Q: The target is an SCP2 domain-containing protein, with this sequence: MLTIEFPDDLISLSLYNVFNSRKDDKKFIKHAKDWNAKIVLHIEPFYPVTVIFEGSNIKFERKEYPEPDMKVKLHINTMLDIANERLNPFFAIEEGLMEIEGLGEDSGKIMRFYNIFVVSMQMIAQDPNVNYYEVNKDTR

The starting nanobody, numbered sequentially along its chain, is: QLQLVESGGGLVQAGGSMRLSCAASGTIFGMVMGWHRQAPGKQRELVAKILESRTDYDDSVKGRFTISRDNTKNTVYLQMNSLKVEDTAVYYCAARFVVSKTTVYWGQGTQVTVSS

The predicted pose of the binder on its target:
């Protein structure tokens, strides 16, 4: 069972909500569980955060970890284009719109990155059960 | 250690068609896949490459050859139509991780012979 620690900064909170929506998803669990890694994510123009995978625990820190296992950098517009399937993430890498360090020739890291980050954002963006009126109903 | 195995080569008459397959021993997800060929006495040259849905072709084969991939079978295809004698070569499958930007893996090759 995955534990995702609730963060105290806005960028990490956004990532928390994305990952928490998949907490019981077998495919997400498969790639996130038993991974030990520190992943710096810098979505410009916002501040960088570090996502920390510690086996069955995921936590966030508002800082750029100095020697991460992976560092991902992209502009928010690129991230939104990927999430809404307007841009393939591998095209983004090939064209330099998304910069990734620490992957090397490691298909395992590539698969984990894709299934944890990319798929999570795409699933949220394309969730057919999102109802704008129902979401706004309780905030009136 | 990704392994690539080509198949589908052989003898075909000029004007004919042939489909090559390249089966990978592991996931081709996140990889640039390609076909290269080497004619006798010539250097190996790129024929076609594919990254997801994006394809690129050598000018000599545009309109005649089509590269495609099936990620569920970890297989890449080269459909060759309107074959010419000058297409005669050993065809090699190649793969590289998009993030590394280097070609890491090669198949053993399959012979394609186009007779007049």

A: All the structures and binding changes discussed here are computed predictions, not experimental observations.

Q: What does the swap L51R do?

A: The binder's L51, in CDR2, rests against the target's F90, F91 and E94. Arginine here is predicted to weaken binding greatly, so the starting design stays. The mutant has no reliable modelled pose. Although the target's E94 offers an opposite charge, placing a charged group against the phenylalanines probably costs too much.

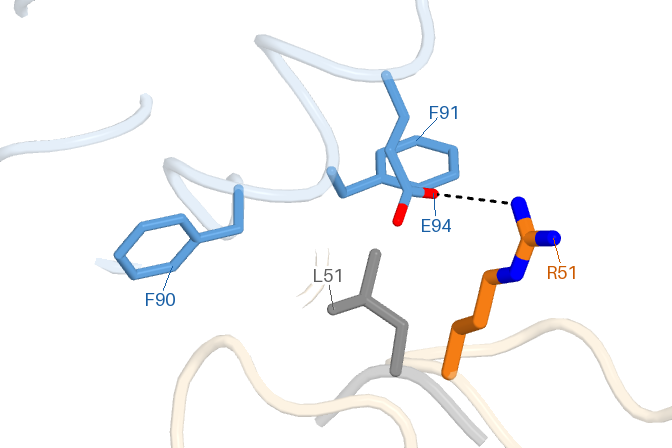
L51R is shown with the old side chain in gray, the new one in orange and target residues F90, F91 and E94 in blue. The close-ups each come from a single predicted structure, whose polar contacts are dashed; only those that persist from model to model count as bonds in the text.

Q: What about E52Q/F97P?

A: The binder's E52, in CDR2, touches the target's N88, F90 and F91, while F97, in CDR3, lies against the target's E105, S107 and I110. Predicted affinity is lower, and neither swap is kept. The mutant's placement is uncertain. Proline removes an aromatic ring and constrains the loop, but its effect cannot be separated from the loss of charge at 52.

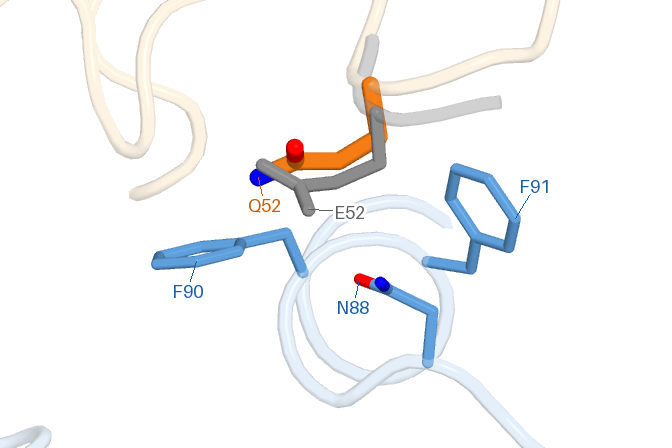
E52Q is shown beside target residues N88, F90 and F91.

Q: How does F29L fare?

A: In CDR1, the binder's F29 contacts the target's F90, M111 and Y114. The swap is predicted to be harmless but no help, so F29 stays. Leucine still reaches F90 and Y114, and the binder's T27 takes over at M111, which may compensate for the smaller side chain. Elsewhere, the binder's V98 loses the target's F90, and its K101 loses a salt bridge to the target's E94.

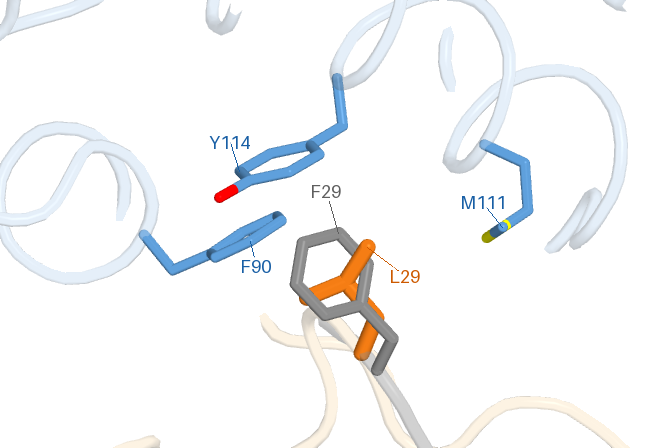
F29L is shown with target residues F90, M111 and Y114.

Q: And L51Y/V104I?

A: The binder's L51 sits against the target's F90, F91 and E94, whereas its V104, in CDR3, has no lasting target contact. The modelled interaction gets much weaker, and the pair is dropped. No dependable pose emerges. Tyrosine may be too bulky for the leucine's place, though this mutant does not isolate it.

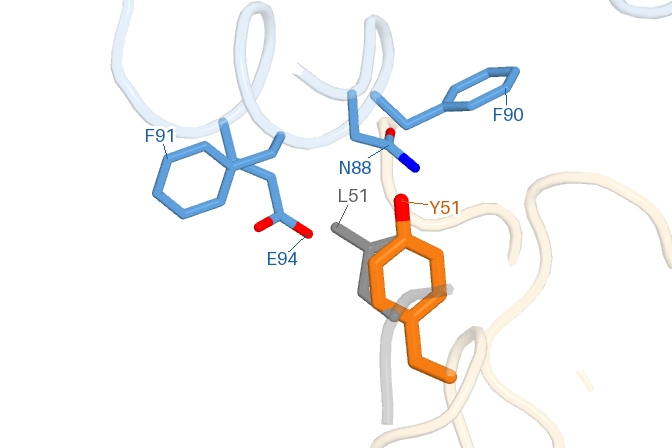
L51Y is shown among target residues N88, F90, F91 and E94.

Q: What happens with I28L?

A: The binder's I28, in CDR1, makes no consistent contact with the target. The swap is predicted to strengthen binding, making this the best design so far. Leucine makes no consistent contact either, while the binder's E52 loses the target's N88 and its K101 loses the salt bridge to the target's E94. These contacts do not explain the gain; an effect on the loop carrying the binder's F29 is one possibility.

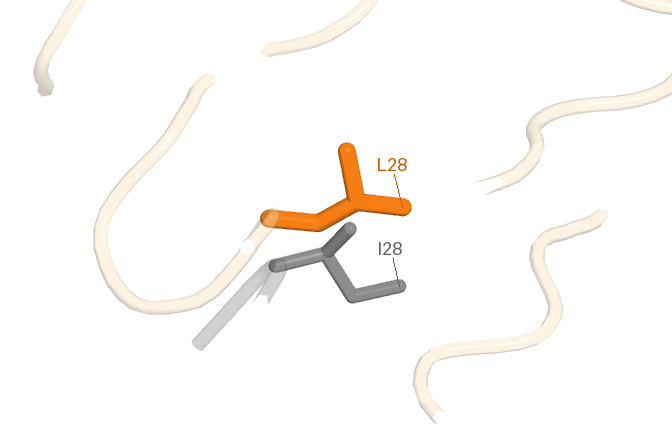
I28L is shown with no target residue close enough to draw.

Q: What does V98Y do on that background?

A: The binder's V98, in CDR3, nestles against the target's helical residues F90, I93 and E94. Tyrosine is expected to hurt badly, so valine stays. The mutant cannot be placed with confidence, but a large ring probably does not fit where a compact valine meets the helix.

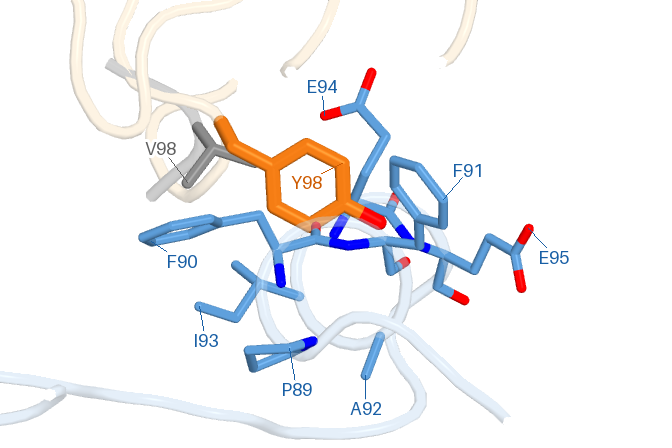
V98Y is laid onto the earlier design's pose, near target residues including F90, I93 and E94.

Q: How about S100A?

A: The binder's S100, in CDR3, only grazes the target's E105. Predicted affinity is about the same, and the swap is not adopted. Alanine rests against E105, and the result suggests that the serine hydroxyl contributes little in this design.

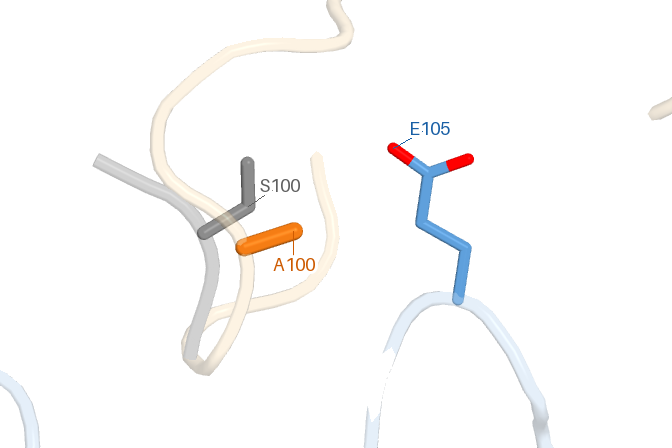
S100A is shown next to the target's E105.

Q: What comes of V32R?

A: The binder's V32, in CDR1, has only marginal contact with the target's E94. This swap is predicted to be harmful and is set aside, even though arginine forms a salt bridge with E94. The bridge may not repay the cost of fitting a long, charged side chain into the interface and stripping away its water.

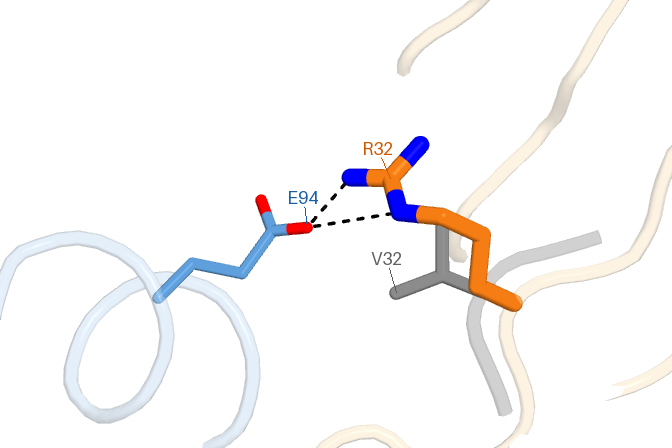
V32R is shown with the target's E94.

Q: And the pair L51F/Y105H?

A: The binder's L51 contacts the target's F90, F91 and E94, and its Y105, in CDR3, touches and hydrogen-bonds to the target's E105. Predicted affinity is far lower, so both original residues stay. There is no trustworthy pose, and either swap could be responsible. Still, arginine, tyrosine and phenylalanine at 51 all appear in much poorer mutants, which suggests limited room there.

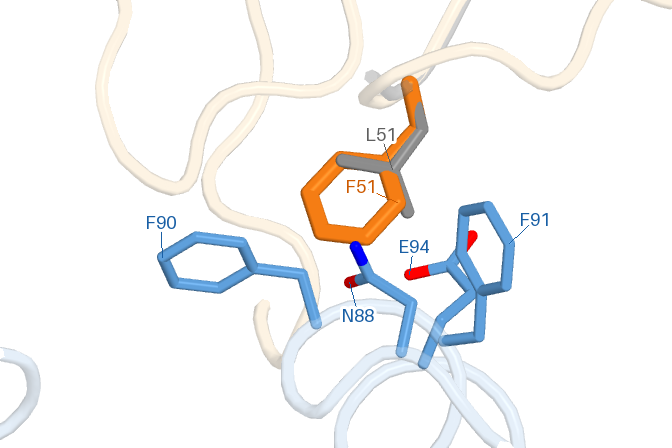
L51F is laid onto the earlier design's pose beside target residues N88, F90, F91 and E94.

Q: What does V99T/V104I do?

A: In CDR3, the binder's V99 touches the target's I93 and L103, while its V104 has no stable contact. The modelled interaction gets stronger, and both swaps join I28L in the best design so far. Threonine keeps valine's contacts and adds a hydrogen bond to the backbone of the target's G104; the binder's I104 stays clear of the target. A hydroxyl on a valine-sized side chain is a plausible explanation, although this pair alone cannot assign the credit.

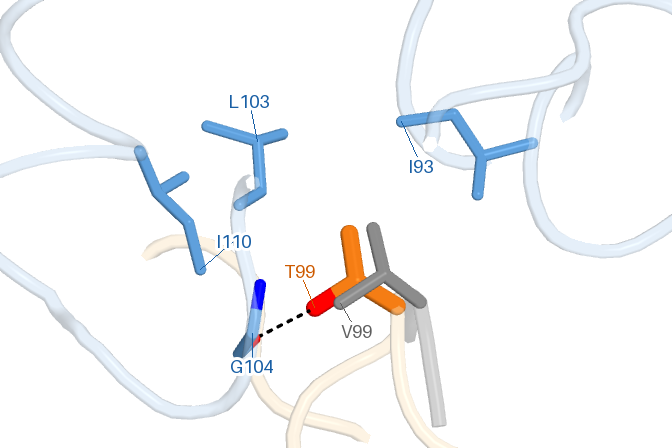
V99T is shown with target residues I93, L103, G104 and I110.

Q: How does F97H/V98L compare?

A: The binder's F97 lies against the target's E105, S107 and I110, and its V98 against the target's F90, I93 and E94. Together the swaps are predicted to weaken binding sharply, and they are discarded. Histidine retains only E105. Leucine keeps valine's partners, but the binder's T99 loses the target's I93. A more polar ring at 97, extra bulk at 98 shifting the loop, or both could account for this.

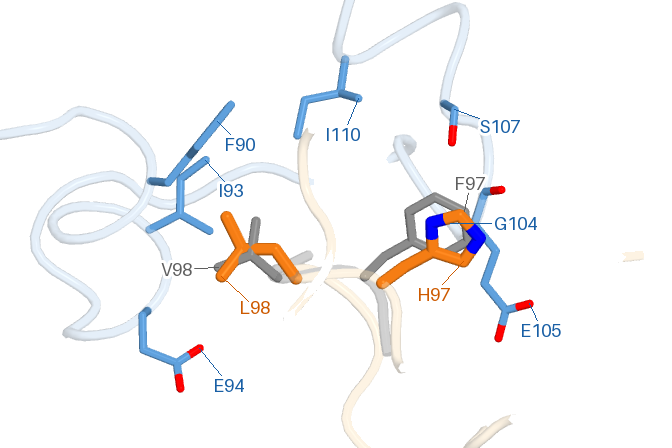
F97H/V98L is shown with target residues including F90, I93, E94, E105, S107 and I110.

Q: What about S100A/T102D?

A: In the best design so far, the binder's S100 touches and hydrogen-bonds to the target's E105, and T102, also in CDR3, has no regular target contact. The pair is expected to help, and both swaps are carried forward. Alanine settles against the target's G104, while aspartate finds no steady partner. The binder's Y105 gains contact with the target's E105, and its F97 loses the target's S107. The loop may sit more favorably, but S100A alone is neutral in the earlier background, so the gain could depend on D102 or the neighboring T99.

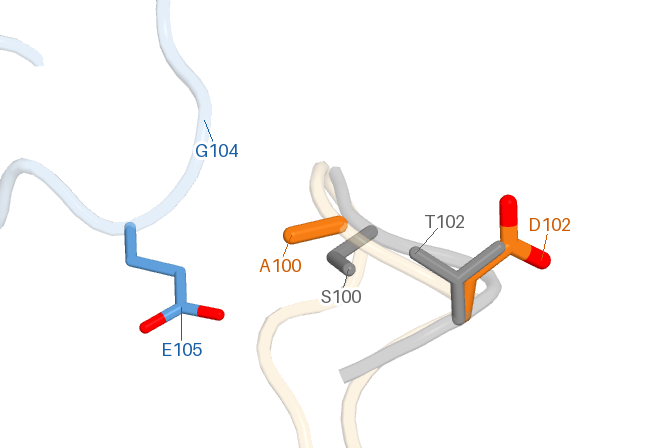
S100A/T102D is shown with target residues G104 and E105.

Q: What is the effect of M33L/S53D?

A: The binder's M33, in CDR1, has no persistent target contact, and S53, in CDR2, just brushes the target's F91. The modelled interaction gets weaker, so neither is kept. Leucine remains off the target and aspartate still brushes F91. The binder's E52 gains a hydrogen bond to the target's N88 and its F97 regains the target's S107, but its Y105 stops resting on the target's E105. A charge beside an aromatic ring may be unfavorable, though the contacts give no clear cause.

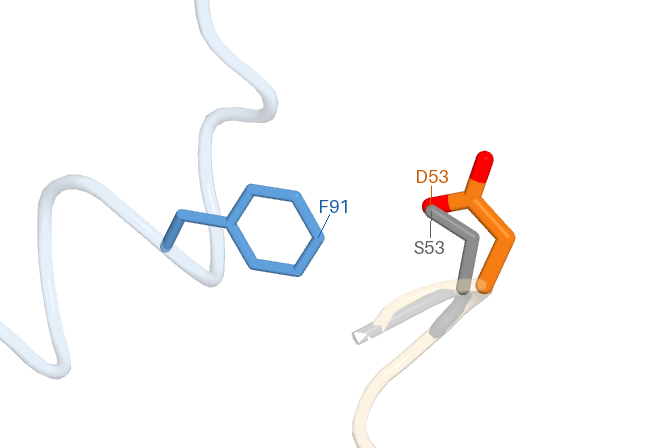
S53D is shown near the target's F91.

Q: And L28I/A100S, which restores two starting residues?

A: The binder's L28 has no steady partner, and its A100 touches the target's G104. Predicted affinity is much lower, so L28 and A100 remain. Isoleucine stays off the target, and serine only skims the target's G104 and E105. The binder's F97 regains the target's S107, and its K101 again forms a salt bridge with the target's E94. Loop shape may matter more than those contacts, but the two swaps' shares are unknown.

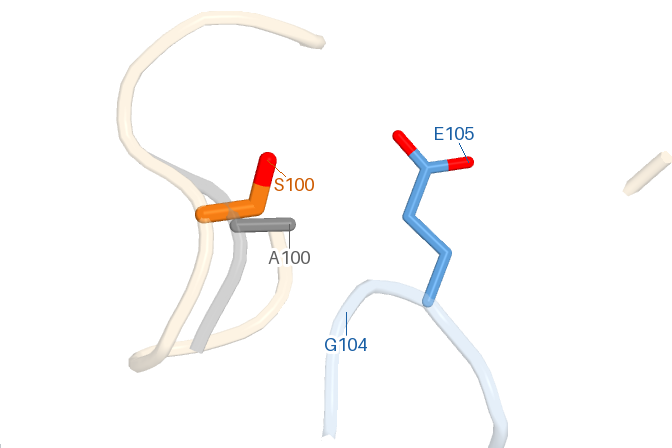
A100S is shown beside target residues G104 and E105.

Q: What happens with F97K?

A: The binder's F97 now contacts the target's E105 and I110. Lysine is predicted to be very harmful, and phenylalanine stays. Lysine touches E105 and hydrogen-bonds to its backbone but loses I110, while the binder's T99 loses its bond to the target's G104. As with histidine, giving up hydrophobic contact with I110 is a likely cost.

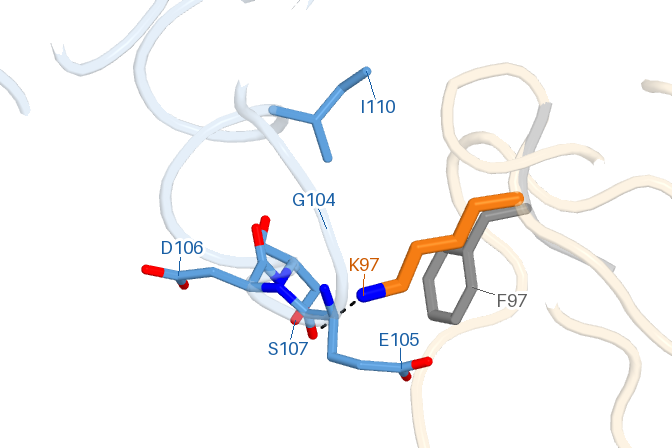
F97K is shown with target residues G104, E105, D106, S107 and I110.

Q: How does V98Y fare in the present CDR3?

A: The binder's V98 still sits against the target's F90, I93 and E94. Tyrosine is again predicted to weaken binding greatly and is not kept. With no credible pose the reason is uncertain, but the nearby swaps apparently make no room for a ring.

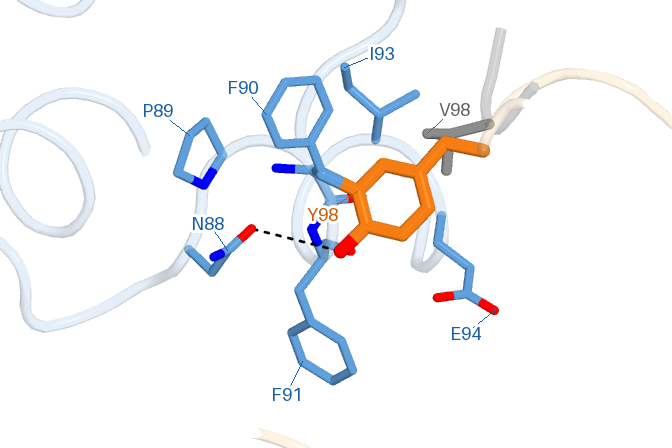
V98Y is shown among target residues including F90, I93 and E94.

Q: What does T99V do?

A: The binder's T99 touches the target's I93 and L103 and hydrogen-bonds to the backbone of the target's G104. Returning to valine is expected to hurt a great deal, so threonine stays. Valine keeps I93 and L103 and reaches the target's I110, but cannot make the hydrogen bond; the binder's Y105 also stops resting on the target's E105. This single swap isolates position 99 and suggests that its hydroxyl is worth more than added hydrophobic contact.

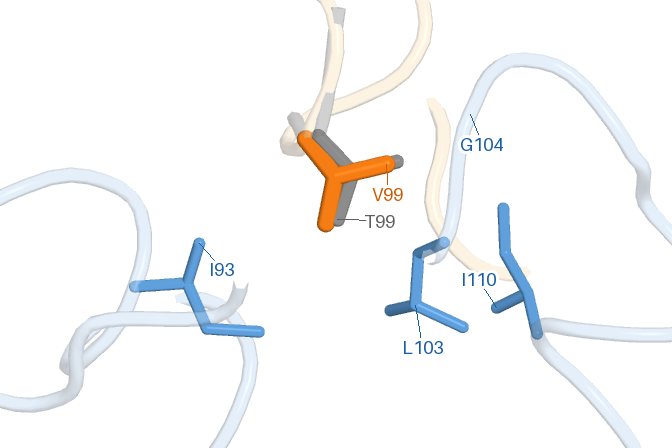
T99V is shown with target residues I93, L103, G104 and I110.

Q: Which design is best overall?

A: It carries I28L/V99T/S100A/T102D/V104I. Its predicted affinity is far higher than the starting design's, and its interface is modelled with confidence. Its sequence is: QLQLVESGGGLVQAGGSMRLSCAASGTLFGMVMGWHRQAPGKQRELVAKILESRTDYDDSVKGRFTISRDNTKNTVYLQMNSLKVEDTAVYYCAARFVTAKDTIYWGQGTQVTVSS

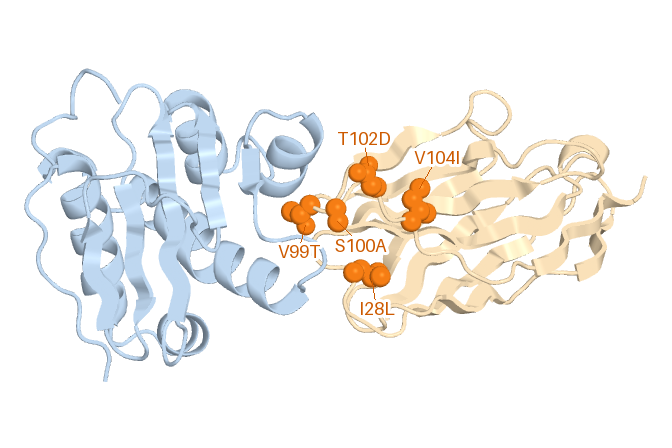
The whole final complex is shown with the target in pale blue, the binder in pale orange and side chains that differ from the start as orange spheres.

Q: What does this target want from a binder?

A: The predictions favor closely fitted hydrophobic side chains against its helices. The binder's L51 covers the target's F90 and F91, its compact V98 meets the target's F90 and I93, and its aromatic F97 reaches the target's I110. The binder's F29 lies on the target's F90, I110, M111 and Y114, though leucine does about as well in the starting design.

Polar contacts surround this patch. The binder's R54 and R96 form salt bridges with the target's E95 and E94, respectively, and its E52 rests on the target's N88, F90 and F91. The binder's K101 hydrogen-bonds to the backbone of the target's E94, and its T103 and Y105 to the target's E105. The best-supported polar choice is threonine at binder position 99, which bonds to the backbone of the target's G104. The predictions also favor leucine at binder position 28 and alanine at 100 paired with aspartate at 102, possibly through loop shape.

They argue against larger or charged side chains at binder position 51, extra bulk at 98, and polar residues or proline at 97. An added salt bridge, as with V32R, is no guarantee of stronger predicted binding.